# Designing an antibody against a Weeksella HTH cro/C1-type protein

The target is an HTH cro/C1-type domain-containing protein from Weeksella.

Target sequence: MKESDKAKRLILFLEEVRLKKNMSRYRLSKLTGLPESTIKRTLDFMNEPLLSNFLKIADALEVKVSAEVLNEASNK

Starting antibody Fv, with each chain numbered sequentially: VH: QVQLVQSGAEVKKPGSSVKVSCKASGGNFNRMSIIWVRQAPGQGLEWMGRIVARFGYTNYAQKFQGRVTITADKSTTTAYMELSSLRSEDTAVYYCARHDTTSSHEGFDDWGQGTLVTVSS VL: DIQMTQSPSTLSASVGDRVTITCRASQSVDEALAWYQQKPGKAPKLLIYKASDLESGVPSRFSGSGSGTEFTLTISSLQPDDFATYYCQQLWDTPWTFGQGTKLEIK

All structures and outcomes here are computed predictions, with no binding measurements behind them.

## Step 1: heavy T101Y / light T94S

Heavy T101 packs against target L19 and hydrogen-bonds to R18 through its backbone, while light T94 touches target N22. What do tyrosine and serine do to the starting design, our first reference?

Prediction: Predicted affinity rises, and this becomes the reference. Y101 keeps threonine's contacts, S94 adds a hydrogen bond to target N22, and heavy N59 gains one to the target K20 backbone. These bonds may explain the gain.

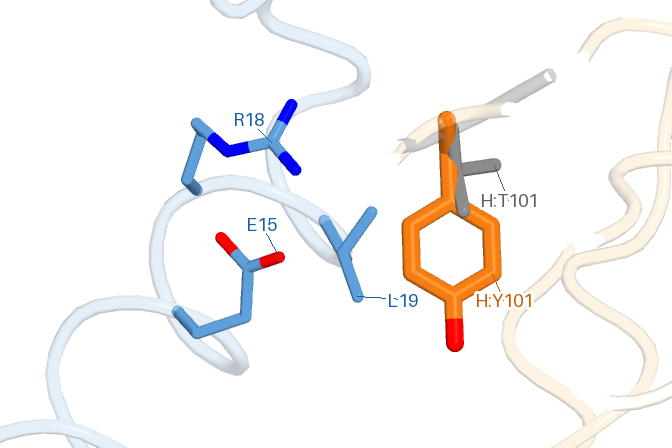
Heavy T101Y beside target E15, R18 and L19, with the old side chain gray, the new one orange and target residues blue. In every panel, a dashed line is a polar contact in that particular model; some don't hold up in repeat predictions, and the text doesn't count them.

## Step 2: heavy R50K/N59D

Heavy R50 hydrogen-bonds to target N22 and the L19 backbone; heavy N59 touches N22 and bonds to the K20 backbone. Can lysine and aspartate stand in?

Prediction: The pair is expected to hurt. Both bond to target N22, but the backbone bonds disappear and light W96 leaves N22. Lysine probably lacks arginine's reach, and aspartate cannot donate a hydrogen bond as asparagine does.

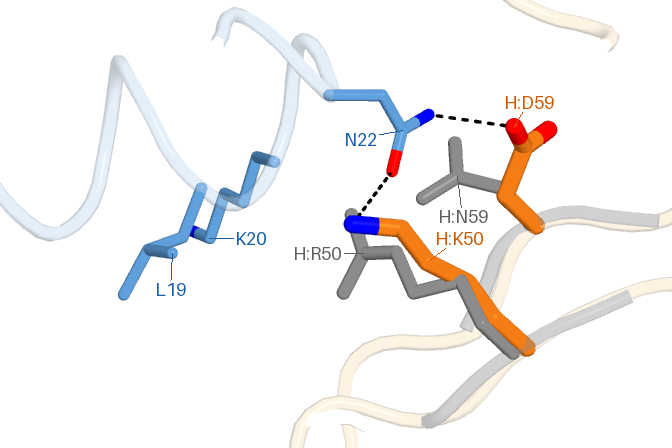
Heavy R50K/N59D with target L19, K20 and N22.

## Step 3: heavy V52M/N59T

Heavy V52 rests on target L19, and heavy N59 bonds to the K20 backbone. How do a longer methionine and a shorter threonine fare?

Prediction: Predicted affinity falls sharply. M52 still meets target L19, but T59 loses the backbone bond. Heavy F55, heavy T102 and light S94 also shed contacts, suggesting a wider disturbance.

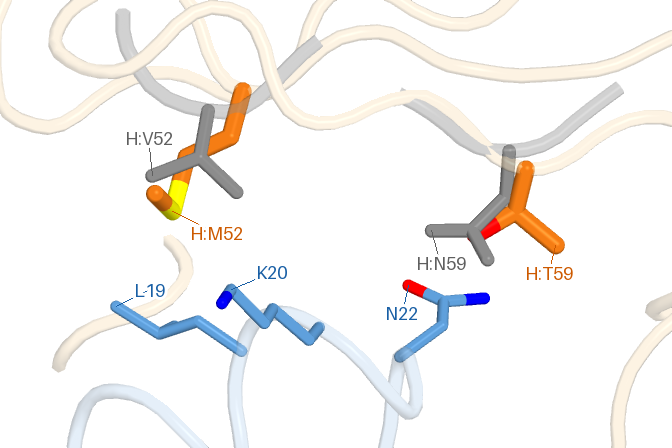
Heavy V52M/N59T with target L19, K20 and N22.

## Step 4: heavy S104D/E106L

Heavy S104 hydrogen-bonds to target E36, and both it and heavy E106 touch target Y26. What follows from aspartate at 104 and leucine at 106?

Prediction: Predicted affinity holds steady, and the reference stays. D104 puts a negative charge near target E36, while L106 and now light D30 pack against Y26. That packing may offset the repulsion.

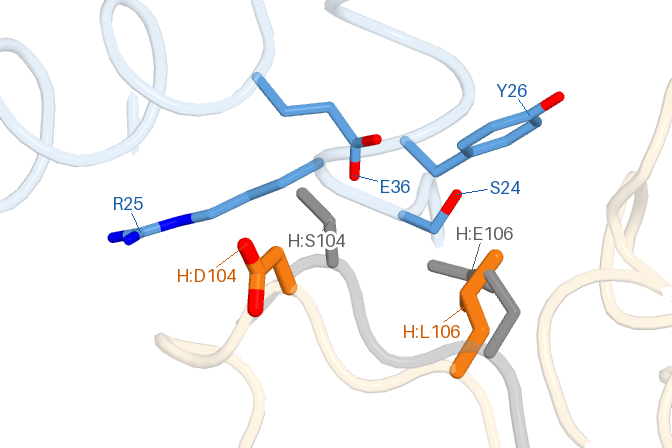
Heavy S104D/E106L with target S24, R25, Y26 and E36.

## Step 5: heavy R50F/Y57D

Heavy R50 bonds to target L19 and N22. Heavy Y57 bonds to target E16 and lies across E16, L19 and K20. What about phenylalanine and aspartate here?

Prediction: This is expected to hurt badly. The model cannot place the antibody with confidence, so new contacts are unknown. Phenylalanine cannot make arginine's bonds, and aspartate could repel target E16.

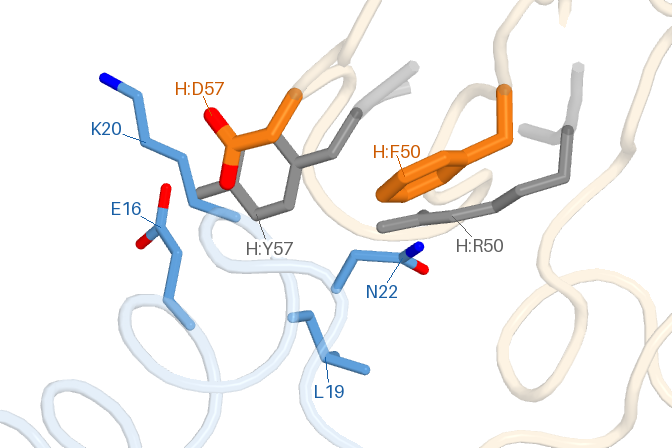
Heavy R50F/Y57D with target E16, L19, K20 and N22.

## Step 6: light A32V/L91G

Light A32 sits against target Y26, and light L91 only grazes S24. What happens when the first grows and the second loses its side chain?

Prediction: Predicted affinity falls. Both positions keep their partners, heavy E106 reaches target S24, and light E31 switches from a backbone to a side-chain bond with Y26. These contacts offer no clear explanation.

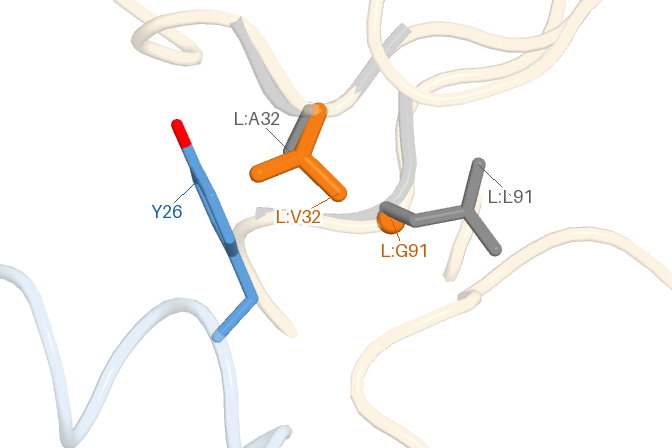
Light A32V/L91G with target Y26.

## Step 7: heavy R50A / light W92Y

Heavy R50 holds target L19 and N22. Light W92 covers target Y26, R27 and K30, with a backbone bond to R27. How do smaller side chains compare?

Prediction: There is a large fall in predicted affinity. A50 has no lasting contact, and Y92 keeps only target R27. Heavy N59, heavy T102 and light D30 lose hydrogen bonds too. Both replacements probably leave gaps.

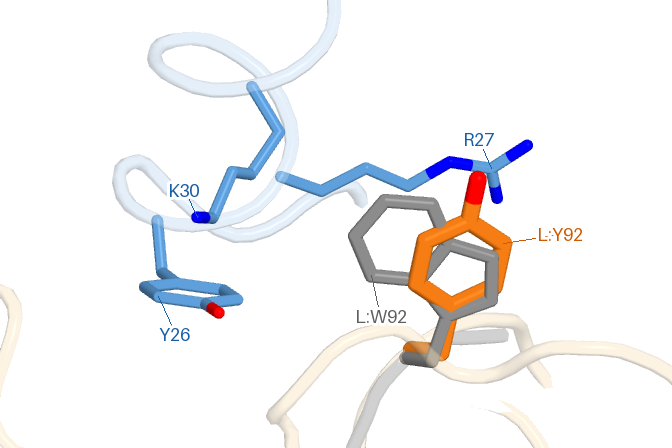
Light W92Y with target Y26, R27 and K30.

## Step 8: heavy S104L / light S94R

Heavy S104 hydrogen-bonds to target E36, and light S94 to target N22. What comes of trading these serines for leucine and arginine?

Prediction: The trade is expected to hurt. L104 packs on target E36 and K40, while R94 touches K21 and N22 and bonds to the K20 backbone, which heavy N59 releases. Losing both serine bonds, with heavy E106 now near target E36's like charge, may outweigh the gains.

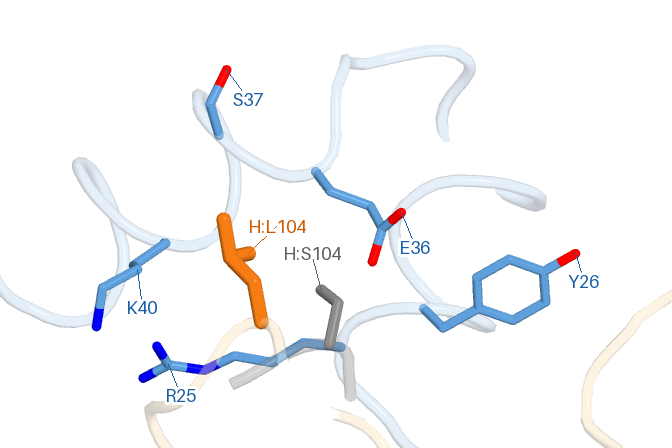
Heavy S104L with target R25, Y26, E36, S37 and K40.

## Step 9: heavy T102D / light K50S

The heavy T102 backbone bonds to target R25 and K40. Light K50 touches target Y26 and forms a salt bridge with E36. What do aspartate and serine bring?

Prediction: Predicted affinity falls steeply. D102 keeps only the R25 bond, S50 loses touch with the target, and heavy Y57 stops bonding to target E16. The missing salt bridge is a plausible contributor.

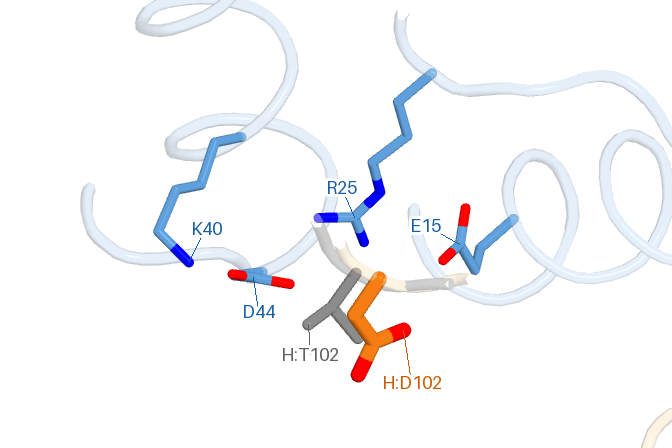
Heavy T102D with target E15, R25, K40 and D44.

## Step 10: heavy F55M / light D93L

Heavy F55 packs against target L12, E16 and L19, and light D93 pairs with the charge of target R27. How do methionine and leucine perform?

Prediction: Little change in affinity is expected, so the reference stands. M55 retains target E16 and L19, while L93 merely brushes R27. The salt bridge and heavy Y57's bond to E16 both vanish, so neither appears essential.

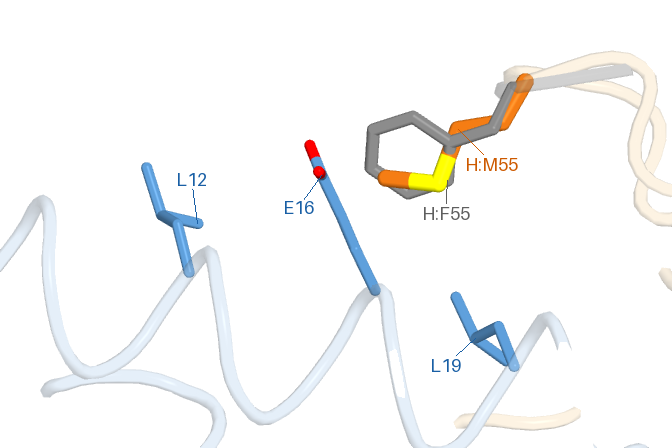
Heavy F55M with target L12, E16 and L19.

## Step 11: heavy Y57T / light S94T

Heavy Y57 spans target E16, L19 and K20, and light S94 bonds to target N22. What if both become threonine?

Prediction: The replacements are expected to hurt greatly. T57 reaches only target K20, and T94 touches N22 without bonding to it. Lost coverage of the target helix probably adds to the cost of undoing light T94S.

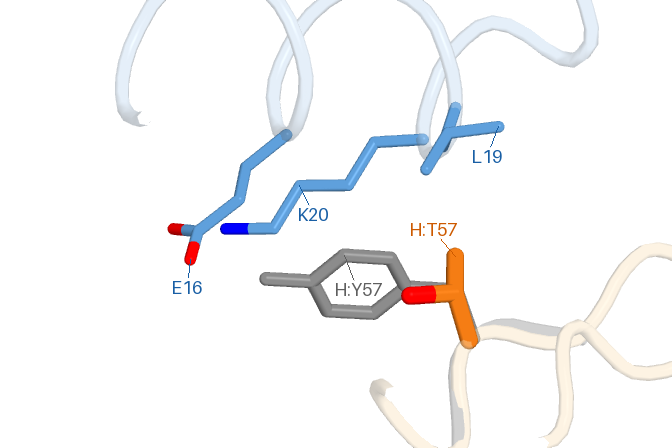
Heavy Y57T with target E16, L19 and K20.

## Step 12: heavy S103K/E106P

In CDR-H3, heavy S103 skims target R25 and heavy E106 leans on Y26. What is the effect of lysine and proline?

Prediction: Predicted affinity rises, giving a new reference. K103 still hardly meets target R25, and P106 packs against S24. Heavy H105 settles on target Y26, and heavy S104 bonds to its backbone. Proline may favor this loop shape, though lysine's share is unknown.

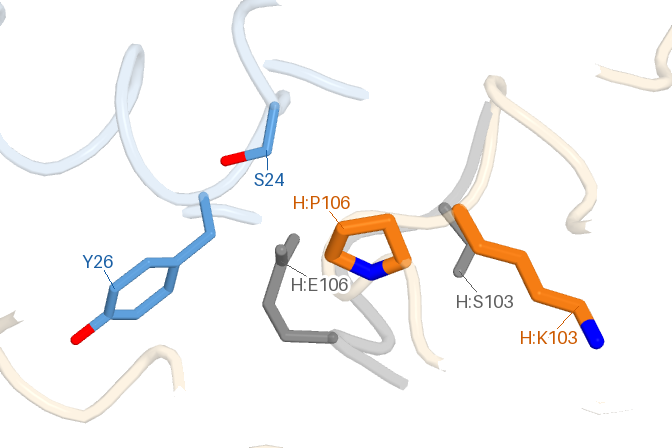
Heavy S103K/E106P with target S24 and Y26.

## Step 13: heavy A53P/G107N

Neither heavy A53 nor heavy G107 makes lasting contact with the target. What happens with proline and asparagine?

Prediction: The pair is expected to help and is carried forward as the reference. Neither new residue engages the target, but heavy R50 takes over the bond to the target K20 backbone from heavy N59. The benefit may be indirect, through less flexible loops.

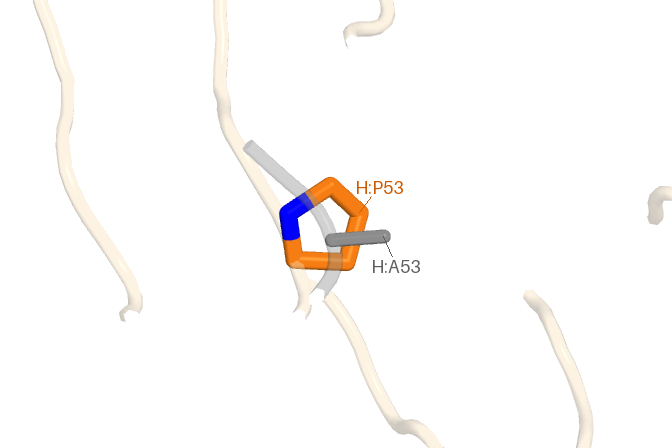
Heavy A53P, with no target residue close enough to draw.

## Step 14: heavy F55W / light D30N

Heavy F55 touches target E16 and L19. Light D30 bonds to target Y26 and forms a salt bridge with K30. How do a larger ring and a neutral amide compare?

Prediction: Predicted affinity is about level, leaving the reference in place. W55 reaches target L12 and bonds to E16 in place of heavy Y57. Light N30 keeps only packing against target Y26. Gains and losses may cancel.

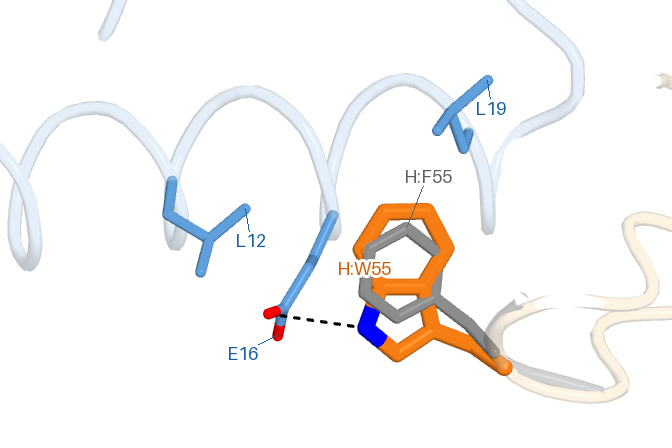
Heavy F55W with target L12, E16 and L19.

## Step 15: heavy Y57W/Y101L

Both heavy tyrosines touch target L19; Y57 also bonds to E16, and the Y101 backbone to R18. Can tryptophan and leucine do their jobs?

Prediction: Predicted affinity falls. L101 keeps its contacts, and W57 packs as before without the E16 bond. Heavy V52 leaves target L19 and heavy S104 stops packing on E36, so altered fit may matter alongside the lost bond.

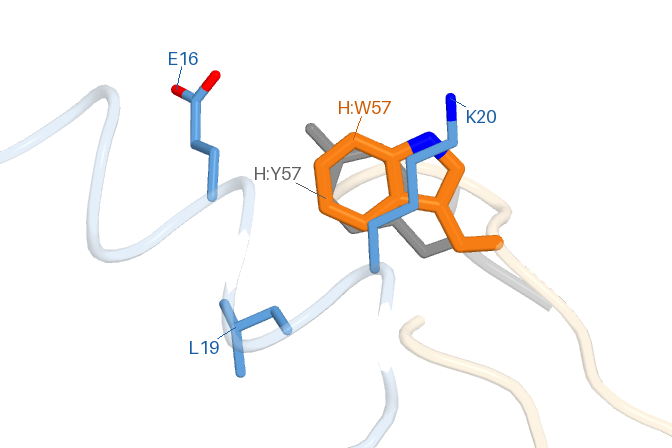
Heavy Y57W with target E16, L19 and K20.

## Step 16: heavy N59A/P106R

Heavy N59 now only grazes target K20 and N22, and heavy P106 rests on S24. What do alanine and arginine change?

Prediction: Expect a large fall in affinity. A59 touches target N22, and R106 bonds to N22 and the M23 backbone but approaches the positive R18. Heavy R50 loses its bond to target K20. Repulsion and the loss of proline's rigidity could outweigh the new bonds.

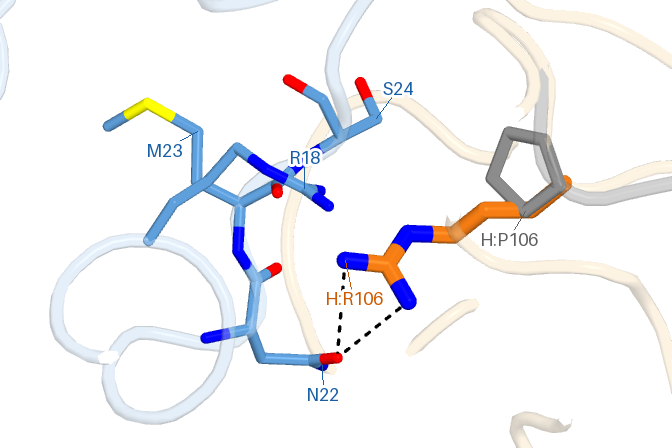
Heavy P106R with target R18, N22, M23 and S24.

## Step 17: heavy Y57P/P106E

Heavy Y57 covers target E16, L19 and K20, while heavy P106 touches S24. What results from proline at 57 and glutamate back at 106?

Prediction: This combination is expected to hurt. E106 still meets target S24. P57 abandons tyrosine's contacts, though its backbone and that of heavy F55 bond to target K20, which heavy R50 releases. New packing by heavy T58 on target L19 and K20 may partly compensate.

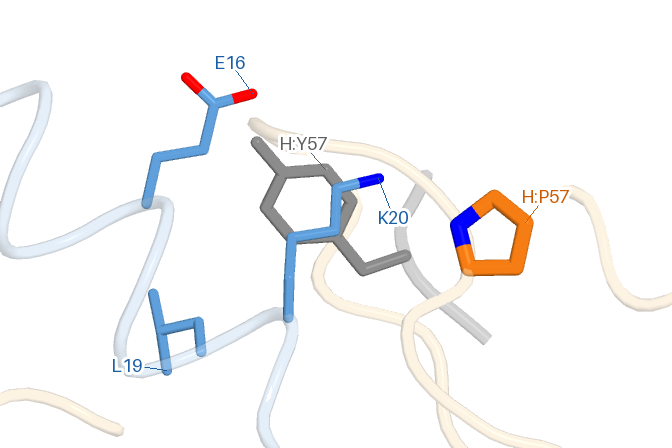
Heavy Y57P with target E16, L19 and K20.

## Step 18: heavy Y101F / light D30E

Heavy Y101 contacts target R18 and L19, and light D30 engages target Y26 and K30. What happens on removing the tyrosine hydroxyl and lengthening the acid?

Prediction: Predicted affinity is essentially unchanged, and the reference is kept. F101 preserves tyrosine's contacts, suggesting the hydroxyl is dispensable. Light E30 retains the salt bridge to target K30 and touches Y26 without a hydrogen bond.

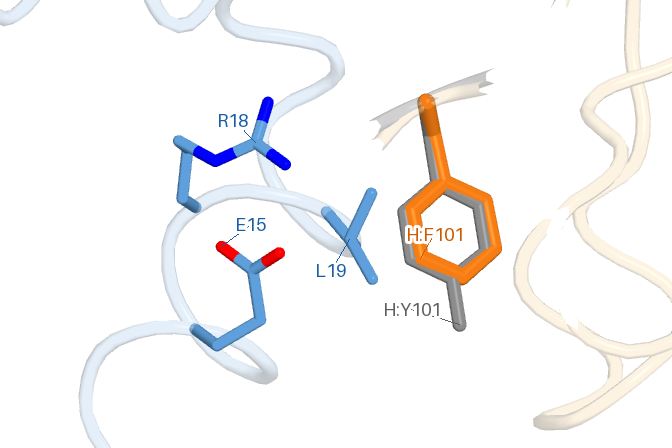
Heavy Y101F with target E15, R18 and L19.

## What this target wants

The best design comes from step 13 and carries heavy A53P/T101Y/S103K/E106P/G107N and light T94S. Its interface is confidently modelled, and its predicted affinity is far above that of the start.

Final sequence: VH: QVQLVQSGAEVKKPGSSVKVSCKASGGNFNRMSIIWVRQAPGQGLEWMGRIVPRFGYTNYAQKFQGRVTITADKSTTTAYMELSSLRSEDTAVYYCARHDYTKSHPNFDDWGQGTLVTVSS VL: DIQMTQSPSTLSASVGDRVTITCRASQSVDEALAWYQQKPGKAPKLLIYKASDLESGVPSRFSGSGSGTEFTLTISSLQPDDFATYYCQQLWDSPWTFGQGTKLEIK

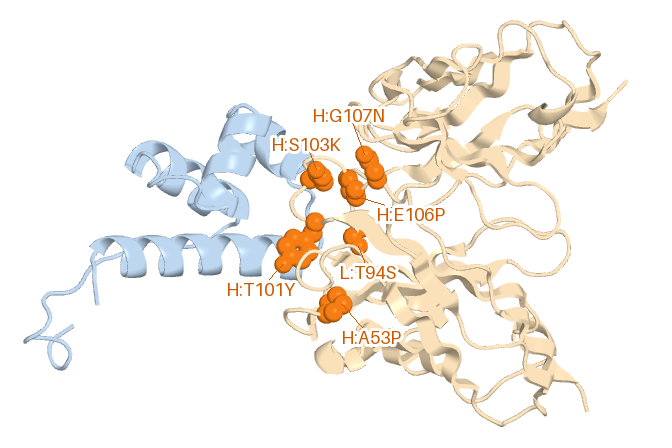
The final complex, with the target pale blue, the binder pale orange and side chains that differ from the start as orange spheres.

Replacements came in pairs, so individual preferences remain inferences. Around target E16 to N22, the predictions favor arginine at heavy 50 to bond with the backbone, tyrosine at heavy 57, and serine at light 94 for N22. Every step replacing one of these lowers predicted affinity. Target L19 suits nonpolar cover: valine at heavy 52, an aromatic ring at heavy 101, and phenylalanine, methionine or tryptophan at heavy 55.

Around target S24 to E36, they favor proline at heavy 106, with heavy S104 and H105 engaging Y26 and E36, a broad tryptophan at light 92, and lysine at light 50 opposite E36. The acids at light 30 and 93 appear more negotiable. Heavy P53 and N107 are favored together despite lying off the contact surface.

The predictions argue against shrinking heavy R50, heavy Y57, light K50 or light W92, and against a positive charge at heavy 106 near target R18, even when it brings extra hydrogen bonds.